User: The target is a protein adenylyltransferase.

Target sequence: MMKFNEIKQMLAEHKQELKDKFRVKEIGVFGSYIRGKETEKSDVDMLVEFYGPPGWEFIDLEDYLSNLIGVKVDLVMKTALKPRIGKHILREVQYI

Starting minibinder sequence: LSKAELRAMLNRLKRVKKRKKKHFKRLAKAYKKLHKQEKKEKYYDDDDDDDDDDEDVEEDLRGMFYKEMSLLMQGIKAELLAELQ

Predicted structure:
């Protein structure tokens, strides 16, 4: 089972491609992988911000990261956060 | 944009919407528990707020789902309009 530090390294190694190909401004990991509560079936939750409104690259990025990491990745747009849930996510997210 | 390409895009969007709805429902389960725990640590005797907090969490997650889908559609629309130029 892949751990957060391994995921962080993989994302760091591809950071320029995420920026150039997918217009990623900022990306971080939150949820069970940050809290150390992941299981073999856990998806990786990631919070992402783009340099502008994403079109299909939002979905393409999710698929790309899932293939890269070998675990299902579920993205959340930072710009879609609402205050009550958003505060919990923003408090725990670790940016790459 | 051909009729076949439009149909394929609409089918892809339908699958995306279903997947994202499931994702936000999972987030709601995870963060309802965390939100309740944080509130109990700060407030004494707050049981009525627990019921309100559950609705607030679900409302936020529903709002986040629709906002995210709206932002996605906005970006797709902009891409299509740029192609027409």
């Amino acid at each position: 089972m892949m751990k957060f530090n391994e995921i962080k390294q993989m994302l760091a190694e591809h950071k320029q491609e995420l920026k150039d190909k997918f217009r990623v401004k900022e990306i971080g990991v939150f949820g069970s992988y940050i809290r150390g509560k992941e299981t073999e079936k856990s998806d990786v939750d990631m919070l992402v911000e783009f340099y502008g409104p994403p079109g299909w690259e939002f979905i393409d990025l999710e698929d790309y990261l899932s293939n890269l990491i070998g675990v299902k990745v579920d993205l959340v747009m930072k710009t879609a956060l609402k205050p009550r849930i958003g505060k919990h996510i923003l408090r725990e997210v670790q940016y790459i | 944009l051909s009729k076949a390409e439009l149909r394929a895009m609409l089918n892809r969007l339908k699958r995306v919407k279903k997947r994202k709805k499931k994702h936000f429902k999972r987030l709601a389960k995870a963060y309802k528990k965390l939100h309740k725990q944080e509130k109990k640590e700060k407030y004494y005797d707050d049981d009525d707020d627990d019921d309100d907090d559950d609705e607030d969490v679900e409302e936020d997650l529903r709002g986040m789902f629709y906002k995210e889908m709206s932002l996605l559609m906005q970006g797709i629309k902009a891409e299509l309009l740029a192609e027409l130029q």

Reply: All structures and binding effects here are computed rather than measured, so they may be mistaken.

User: What does H35I do in the first round?

Reply: H35I is predicted to improve binding. In the binder's first helix, histidine hydrogen-bonds to target H88, whereas isoleucine packs against it, and binder L34 loses its contact with that ring. A nonpolar surface seems to suit H88 better than a polar partner here. The variant becomes the best design so far, and I35 is carried forward.

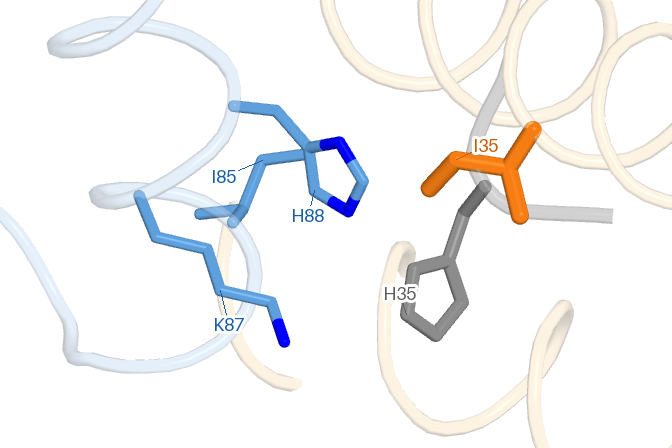
H35I beside target I85, K87 and H88, with the old side chain gray, the new one orange and the target's residues blue. The close-ups each come from a single predicted structure, whose polar contacts are dashed; a bond that most other predictions lack is treated as absent in the text.

User: What happens if M9F is added?

Reply: The calculation strongly disfavors it. M9, early in the first helix, rests against target W56, but with phenylalanine no reliable binding arrangement emerges. A rigid ring may fail to fit where flexible methionine can adapt, so M9 stays.

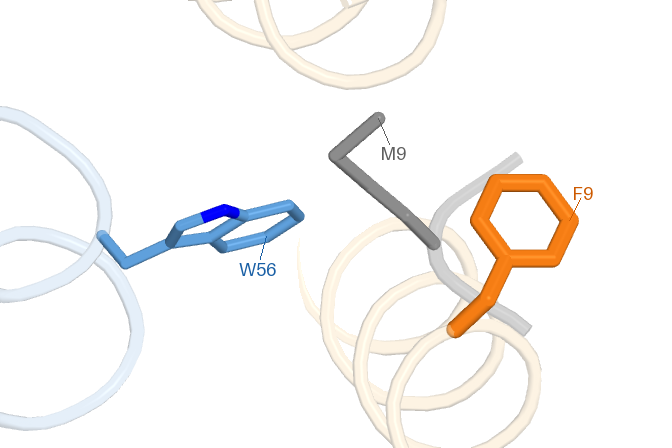
M9F overlaid on the earlier design's pose, beside target W56.

User: How about R12Y?

Reply: R12Y is expected to reduce affinity greatly. Arginine, a turn further along the helix, both lies against target W56 and forms a salt bridge with target D60. Tyrosine cannot supply that charge, which may be why the variant's placement becomes uncertain.

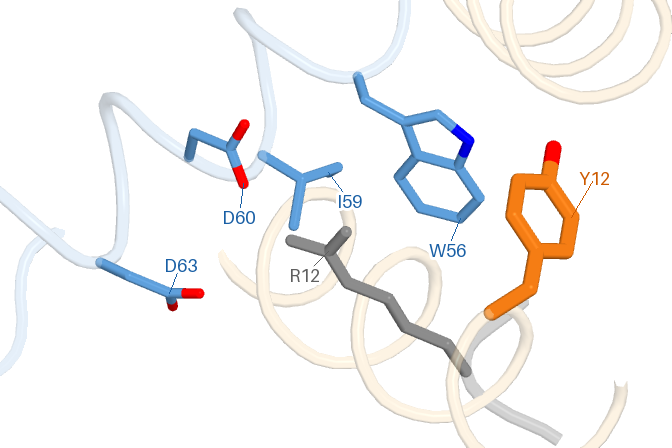
R12Y overlaid on the earlier pose, near target W56, I59, D60 and D63.

User: What is the effect of E68D?

Reply: The predicted effect is strongly negative. In the second helix, glutamate packs against target F58 and M77 and hydrogen-bonds to the M77 backbone, and aspartate keeps all of this. Elsewhere, binder R19 gains a salt bridge to target D63, while binder D60 and L71 lose packing on target R84 and A80, respectively. The shorter side chain may strain the fit, but the contacts do not explain so large a penalty.

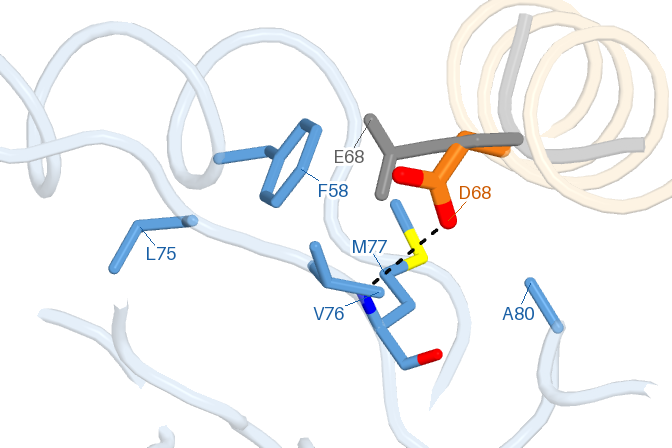
E68D among target F58, L75, V76, M77 and A80.

User: And I76W?

Reply: It is predicted to be highly deleterious. I76, in the second helix, fits against target G55 and W56. With tryptophan the binder has no well-defined position, probably because the large ring crowds a spot close to the target backbone.

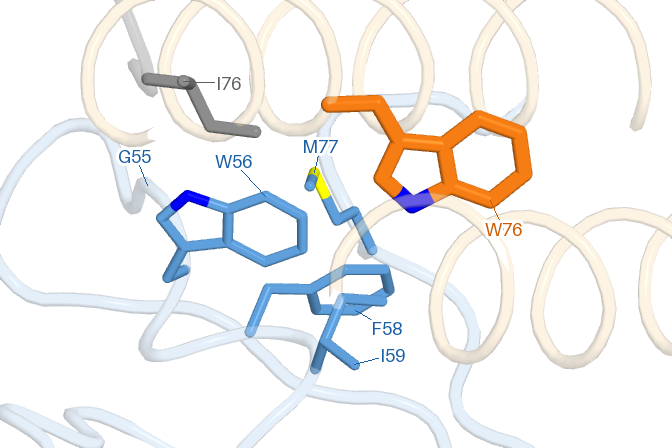
I76W overlaid on the earlier pose, near target G55, W56, F58 and I59.

User: What does the calculation make of K67T?

Reply: K67T is predicted to be neutral. Like lysine, threonine at this second-helix position touches target A80. It adds a hydrogen bond to target K82, while binder L71 loses contact with A80. These changes bring no clear gain, and the best design so far keeps K67.

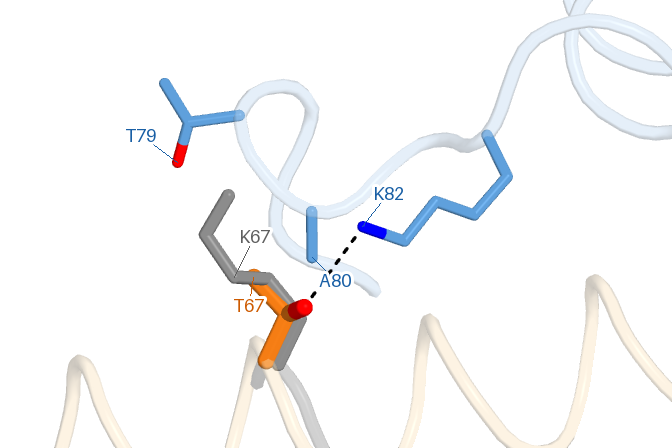
K67T beside target T79, A80 and K82.

User: What about K67E at the same position?

Reply: Affinity is expected to stay about the same. Glutamate preserves the packing on target A80 and forms no salt bridge with nearby target K82. Charge seems to matter little here, and this substitution is not adopted either.

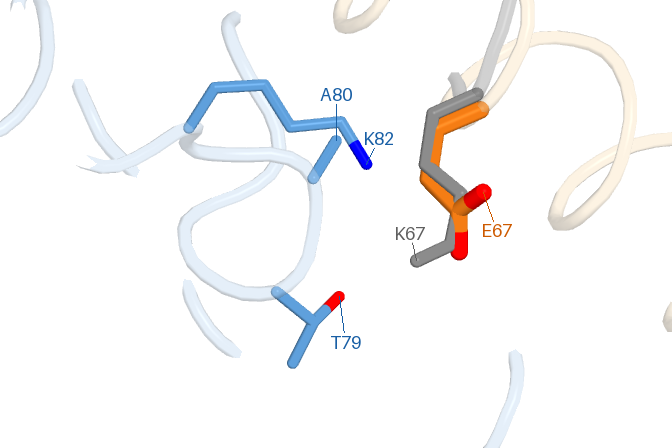
K67E beside target T79, A80 and K82.

User: How does Y31F fare?

Reply: It is predicted to impair binding severely. Y31, in the first helix, nestles among target F30, I85, H88, I89 and E92 and hydrogen-bonds to E92. Phenylalanine lacks only the hydroxyl, yet the complex can no longer be modelled reliably. That suggests the bond to E92 helps anchor the ring in its largely hydrophobic pocket.

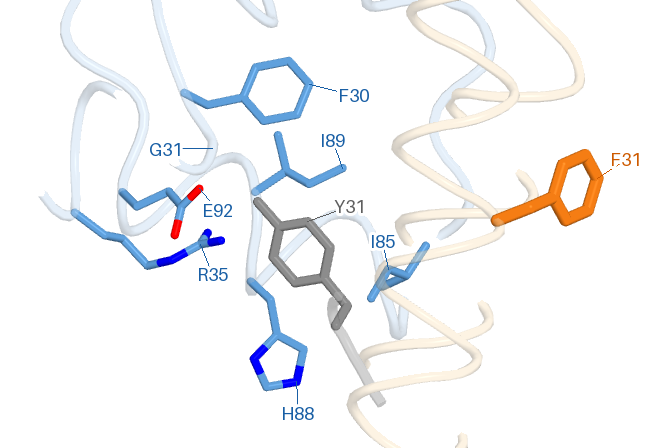
Y31F overlaid on the earlier pose, among target F30, I85, H88, I89 and E92.

User: What happens with R12F?

Reply: R12F is heavily disfavored by the calculation. As with tyrosine, no dependable arrangement replaces the one in which arginine touches target W56 and pairs with target D60. Both rings remove the charge and add rigid bulk, so either change could be responsible.

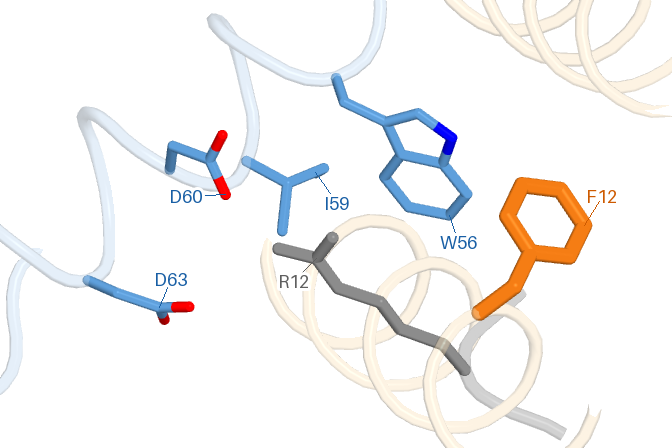
R12F overlaid on the earlier pose, near target W56, I59, D60 and D63.

User: What about D60L in the binder?

Reply: A large loss of affinity is expected. This second-helix aspartate lies against target K82, R84 and I85, hydrogen-bonds to the backbone of R84 and I85, and makes a salt bridge with R84. It appears to cap the start of a target helix, where backbone NH groups need an acceptor. Leucine cannot do that, and the variant finds no convincing placement.

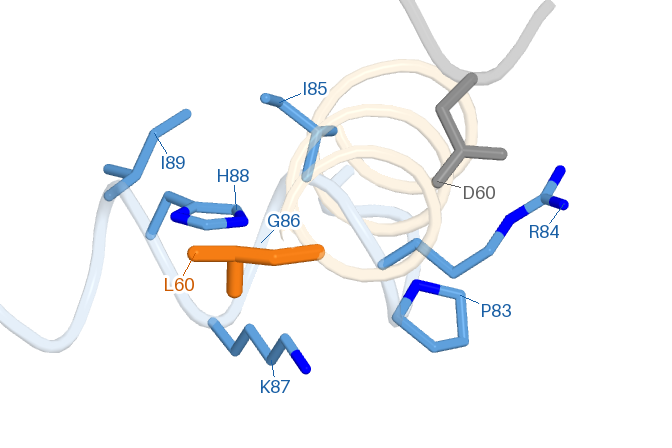
Binder D60L overlaid on the earlier pose, near target P83, R84, I85 and G86.

User: What does L13D do?

Reply: L13D is predicted to be very deleterious. Leucine in the first helix packs against target W56, which aspartate only grazes. Binder M9 also loses W56, and binder F24 and L72 lose target V76 and F58, respectively. A short, charged side chain probably loosens the whole hydrophobic cluster.

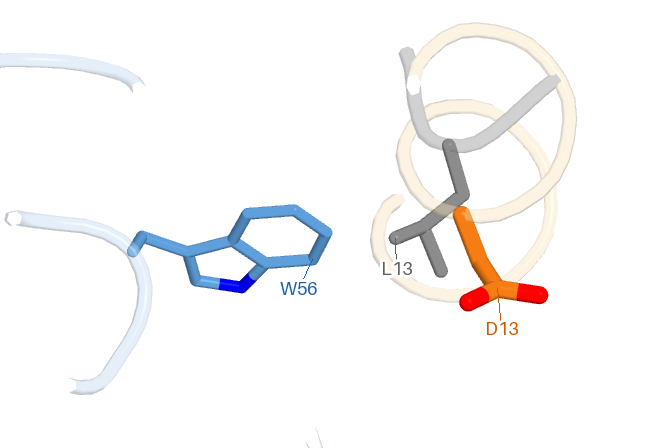
L13D beside target W56.

User: And K20P?

Reply: Its predicted effect is sharply negative. K20 lies along target F58, forms a salt bridge with target E62 and hydrogen-bonds to the backbone of target L75. Proline can make neither polar interaction and is likely to disrupt the first helix, and the binder's position becomes uncertain.

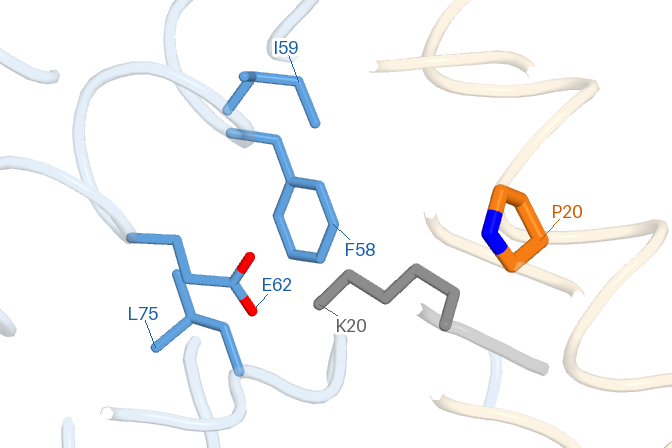
K20P overlaid on the earlier pose, near target F58, I59, E62 and L75.

User: How does E79D compare with the best design so far?

Reply: The calculation favors neither one. Glutamate, late in the second helix, touches target G55 and hydrogen-bonds to the backbone of G55 and W56. Aspartate gives up these contacts and still sits near the like charge of target E57. The lost interactions apparently contribute little, and E79 is retained.

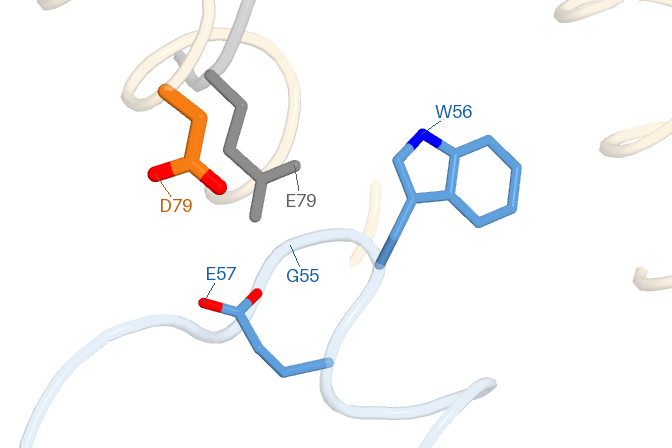
E79D beside target G55, W56 and E57.

User: What is expected of D56E?

Reply: It is predicted to leave binding essentially unchanged. Aspartate, near the start of the second helix, packs against target R84 and forms a salt bridge with it. Glutamate keeps only the packing, and binder Y31 loses contact with target I85. This salt bridge seems dispensable, though with no gain the design keeps D56.

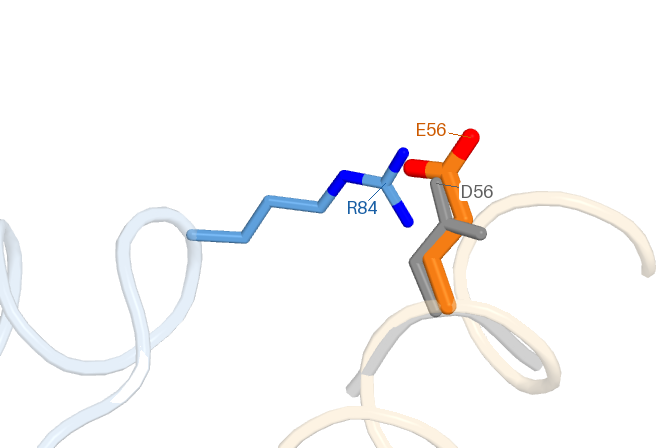
D56E beside target R84.

User: What about H23F?

Reply: H23F is expected to reduce affinity sharply. Histidine in the first helix hydrogen-bonds to target D45 and rests on target D74, whereas phenylalanine makes no lasting contact. Binder D60 and L71 also lose packing on target R84 and A80. The acidic patch presumably needs a polar partner, which a plain aromatic ring cannot be.

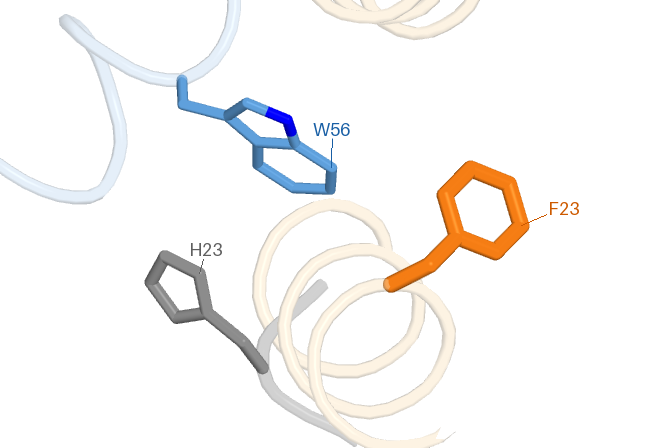
H23F with the old binder overlaid on the new pose, and target W56 drawn.

User: What does L72E do?

Reply: The calculation weighs heavily against it. L72, in the second helix, packs against target G55, F58 and I59. Glutamate would bury a charge on this nonpolar surface, a likely reason the variant yields no reliable complex.

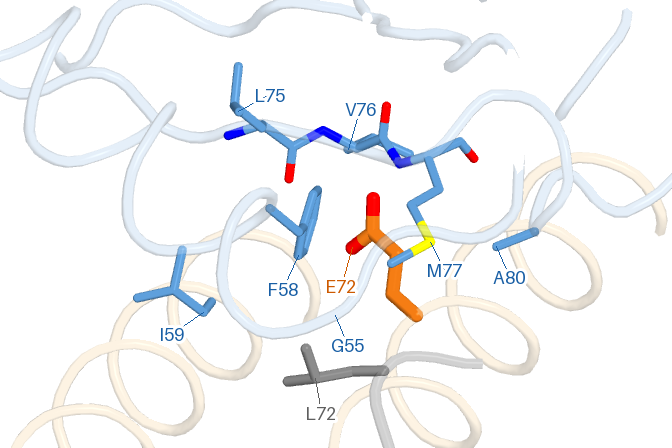
L72E overlaid on the earlier pose, near target G55, F58, I59 and M77.

User: How does E68I fare?

Reply: It is predicted to impair binding, though less than E68D. Isoleucine keeps the packing on target F58 and M77 and adds A80, but loses the hydrogen bond to the M77 backbone. Binder R19 gains contacts with target E62, D63 and V73, while binder K20 loses target F58 and binder L71 loses target T79 and A80. Since aspartate keeps the hydrogen bond and fares worse, glutamate's advantage probably lies in combining reach with polarity.

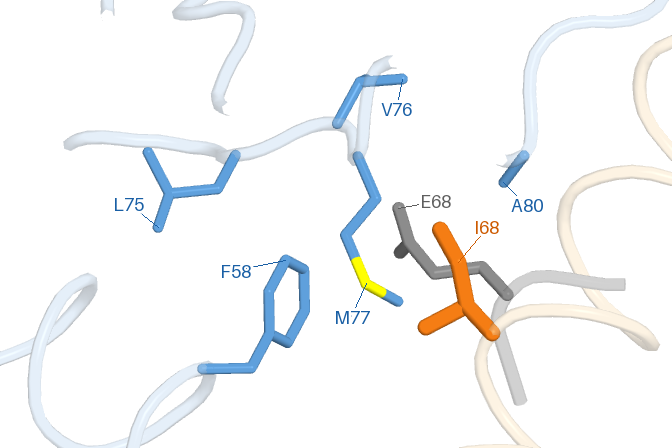
E68I among target F58, L75, V76, M77 and A80.

User: And K20L?

Reply: K20L is predicted to be strongly deleterious. Lysine's interactions with target F58, E62 and L75 disappear, and leucine finds no stable partner. Binder M9 and L71 also lose target W56 and A80. Leucine suits helices, so together with proline it suggests that this position needs lysine's length and charged tip as well as an intact helix.

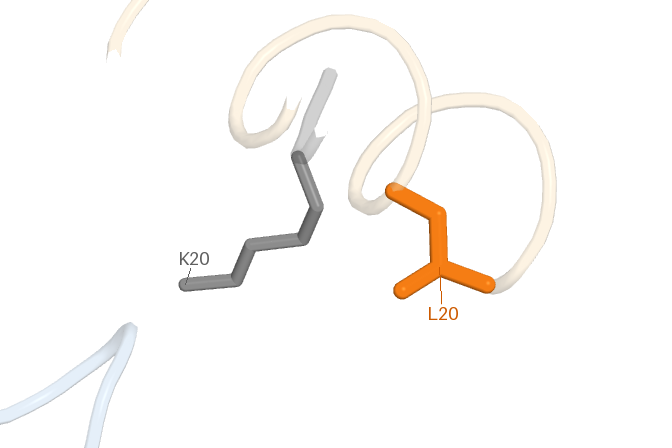
K20L with the old binder overlaid on the new pose, and no target residue close enough to be drawn.

User: What happens with D52Y?

Reply: D52Y is expected to enhance affinity. Aspartate, in the acidic loop between the binder's helices, has no persistent target contact. Tyrosine packs against target R84 and I85 and hydrogen-bonds to the I85 backbone. More of the loop engages too: binder Y44 touches target R91, binder D46 pairs with target K87, and the backbone of binder D48 hydrogen-bonds to target R84.

In exchange, binder D56 loses its contacts with R84, and binder D60 loses its bond to that residue's backbone. The ring plausibly anchors the loop and more than repays those losses. This variant becomes the best design so far.

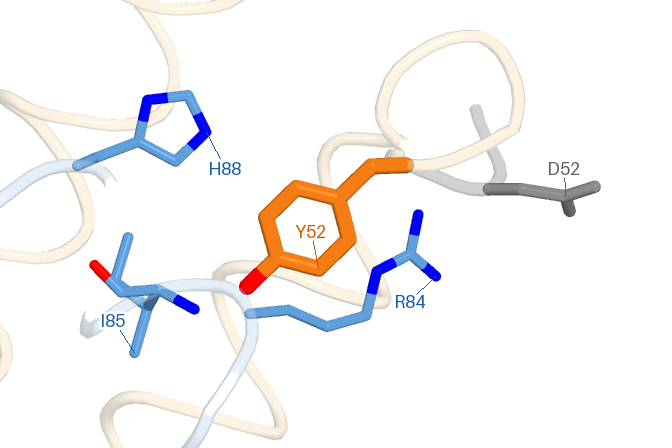
D52Y with the old binder overlaid on the new pose, beside target R84, I85 and H88.

User: Which design is best overall?

Reply: The design carrying H35I+D52Y, which is predicted to bind far better than the starting one.

Final sequence: LSKAELRAMLNRLKRVKKRKKKHFKRLAKAYKKLIKQEKKEKYYDDDDDDDYDDEDVEEDLRGMFYKEMSLLMQGIKAELLAELQ

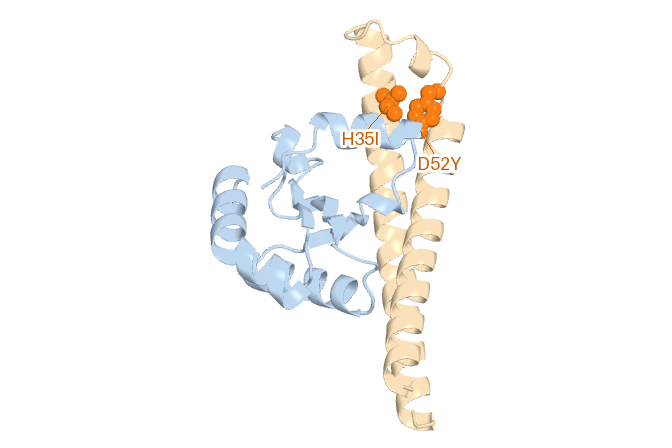
The whole final complex, with the target pale blue, the binder pale orange and the side chains that differ from the start as orange spheres.

User: What does this target want from a binder?

Reply: The predictions favor well-fitted hydrophobic side chains on the target surface formed by G55, W56, F58 and I59, supplied by binder M9, L13, L72 and I76. They disfavor larger rings at 9 and 76 and acidic residues at 13 and 72.

Around that surface, they favor specific polar partners: binder R12 for target D60, binder K20 for target E62 and the L75 backbone, binder H23 for target D45, and binder E68 for the target M77 backbone.

Along the target stretch from R84 to E92, the calculation prefers tyrosine at binder position 31, with its hydroxyl reaching E92, isoleucine at 35 against H88, tyrosine at 52 against R84 and I85, and aspartate rather than leucine at 60. Binder positions 56, 67 and 79 appear tolerant of the substitutions tried.

Above all, the predictions argue against replacing the polar anchors with nonpolar side chains, and against assuming that a conservative change is safe, since even Y31F and E68D carry large predicted penalties.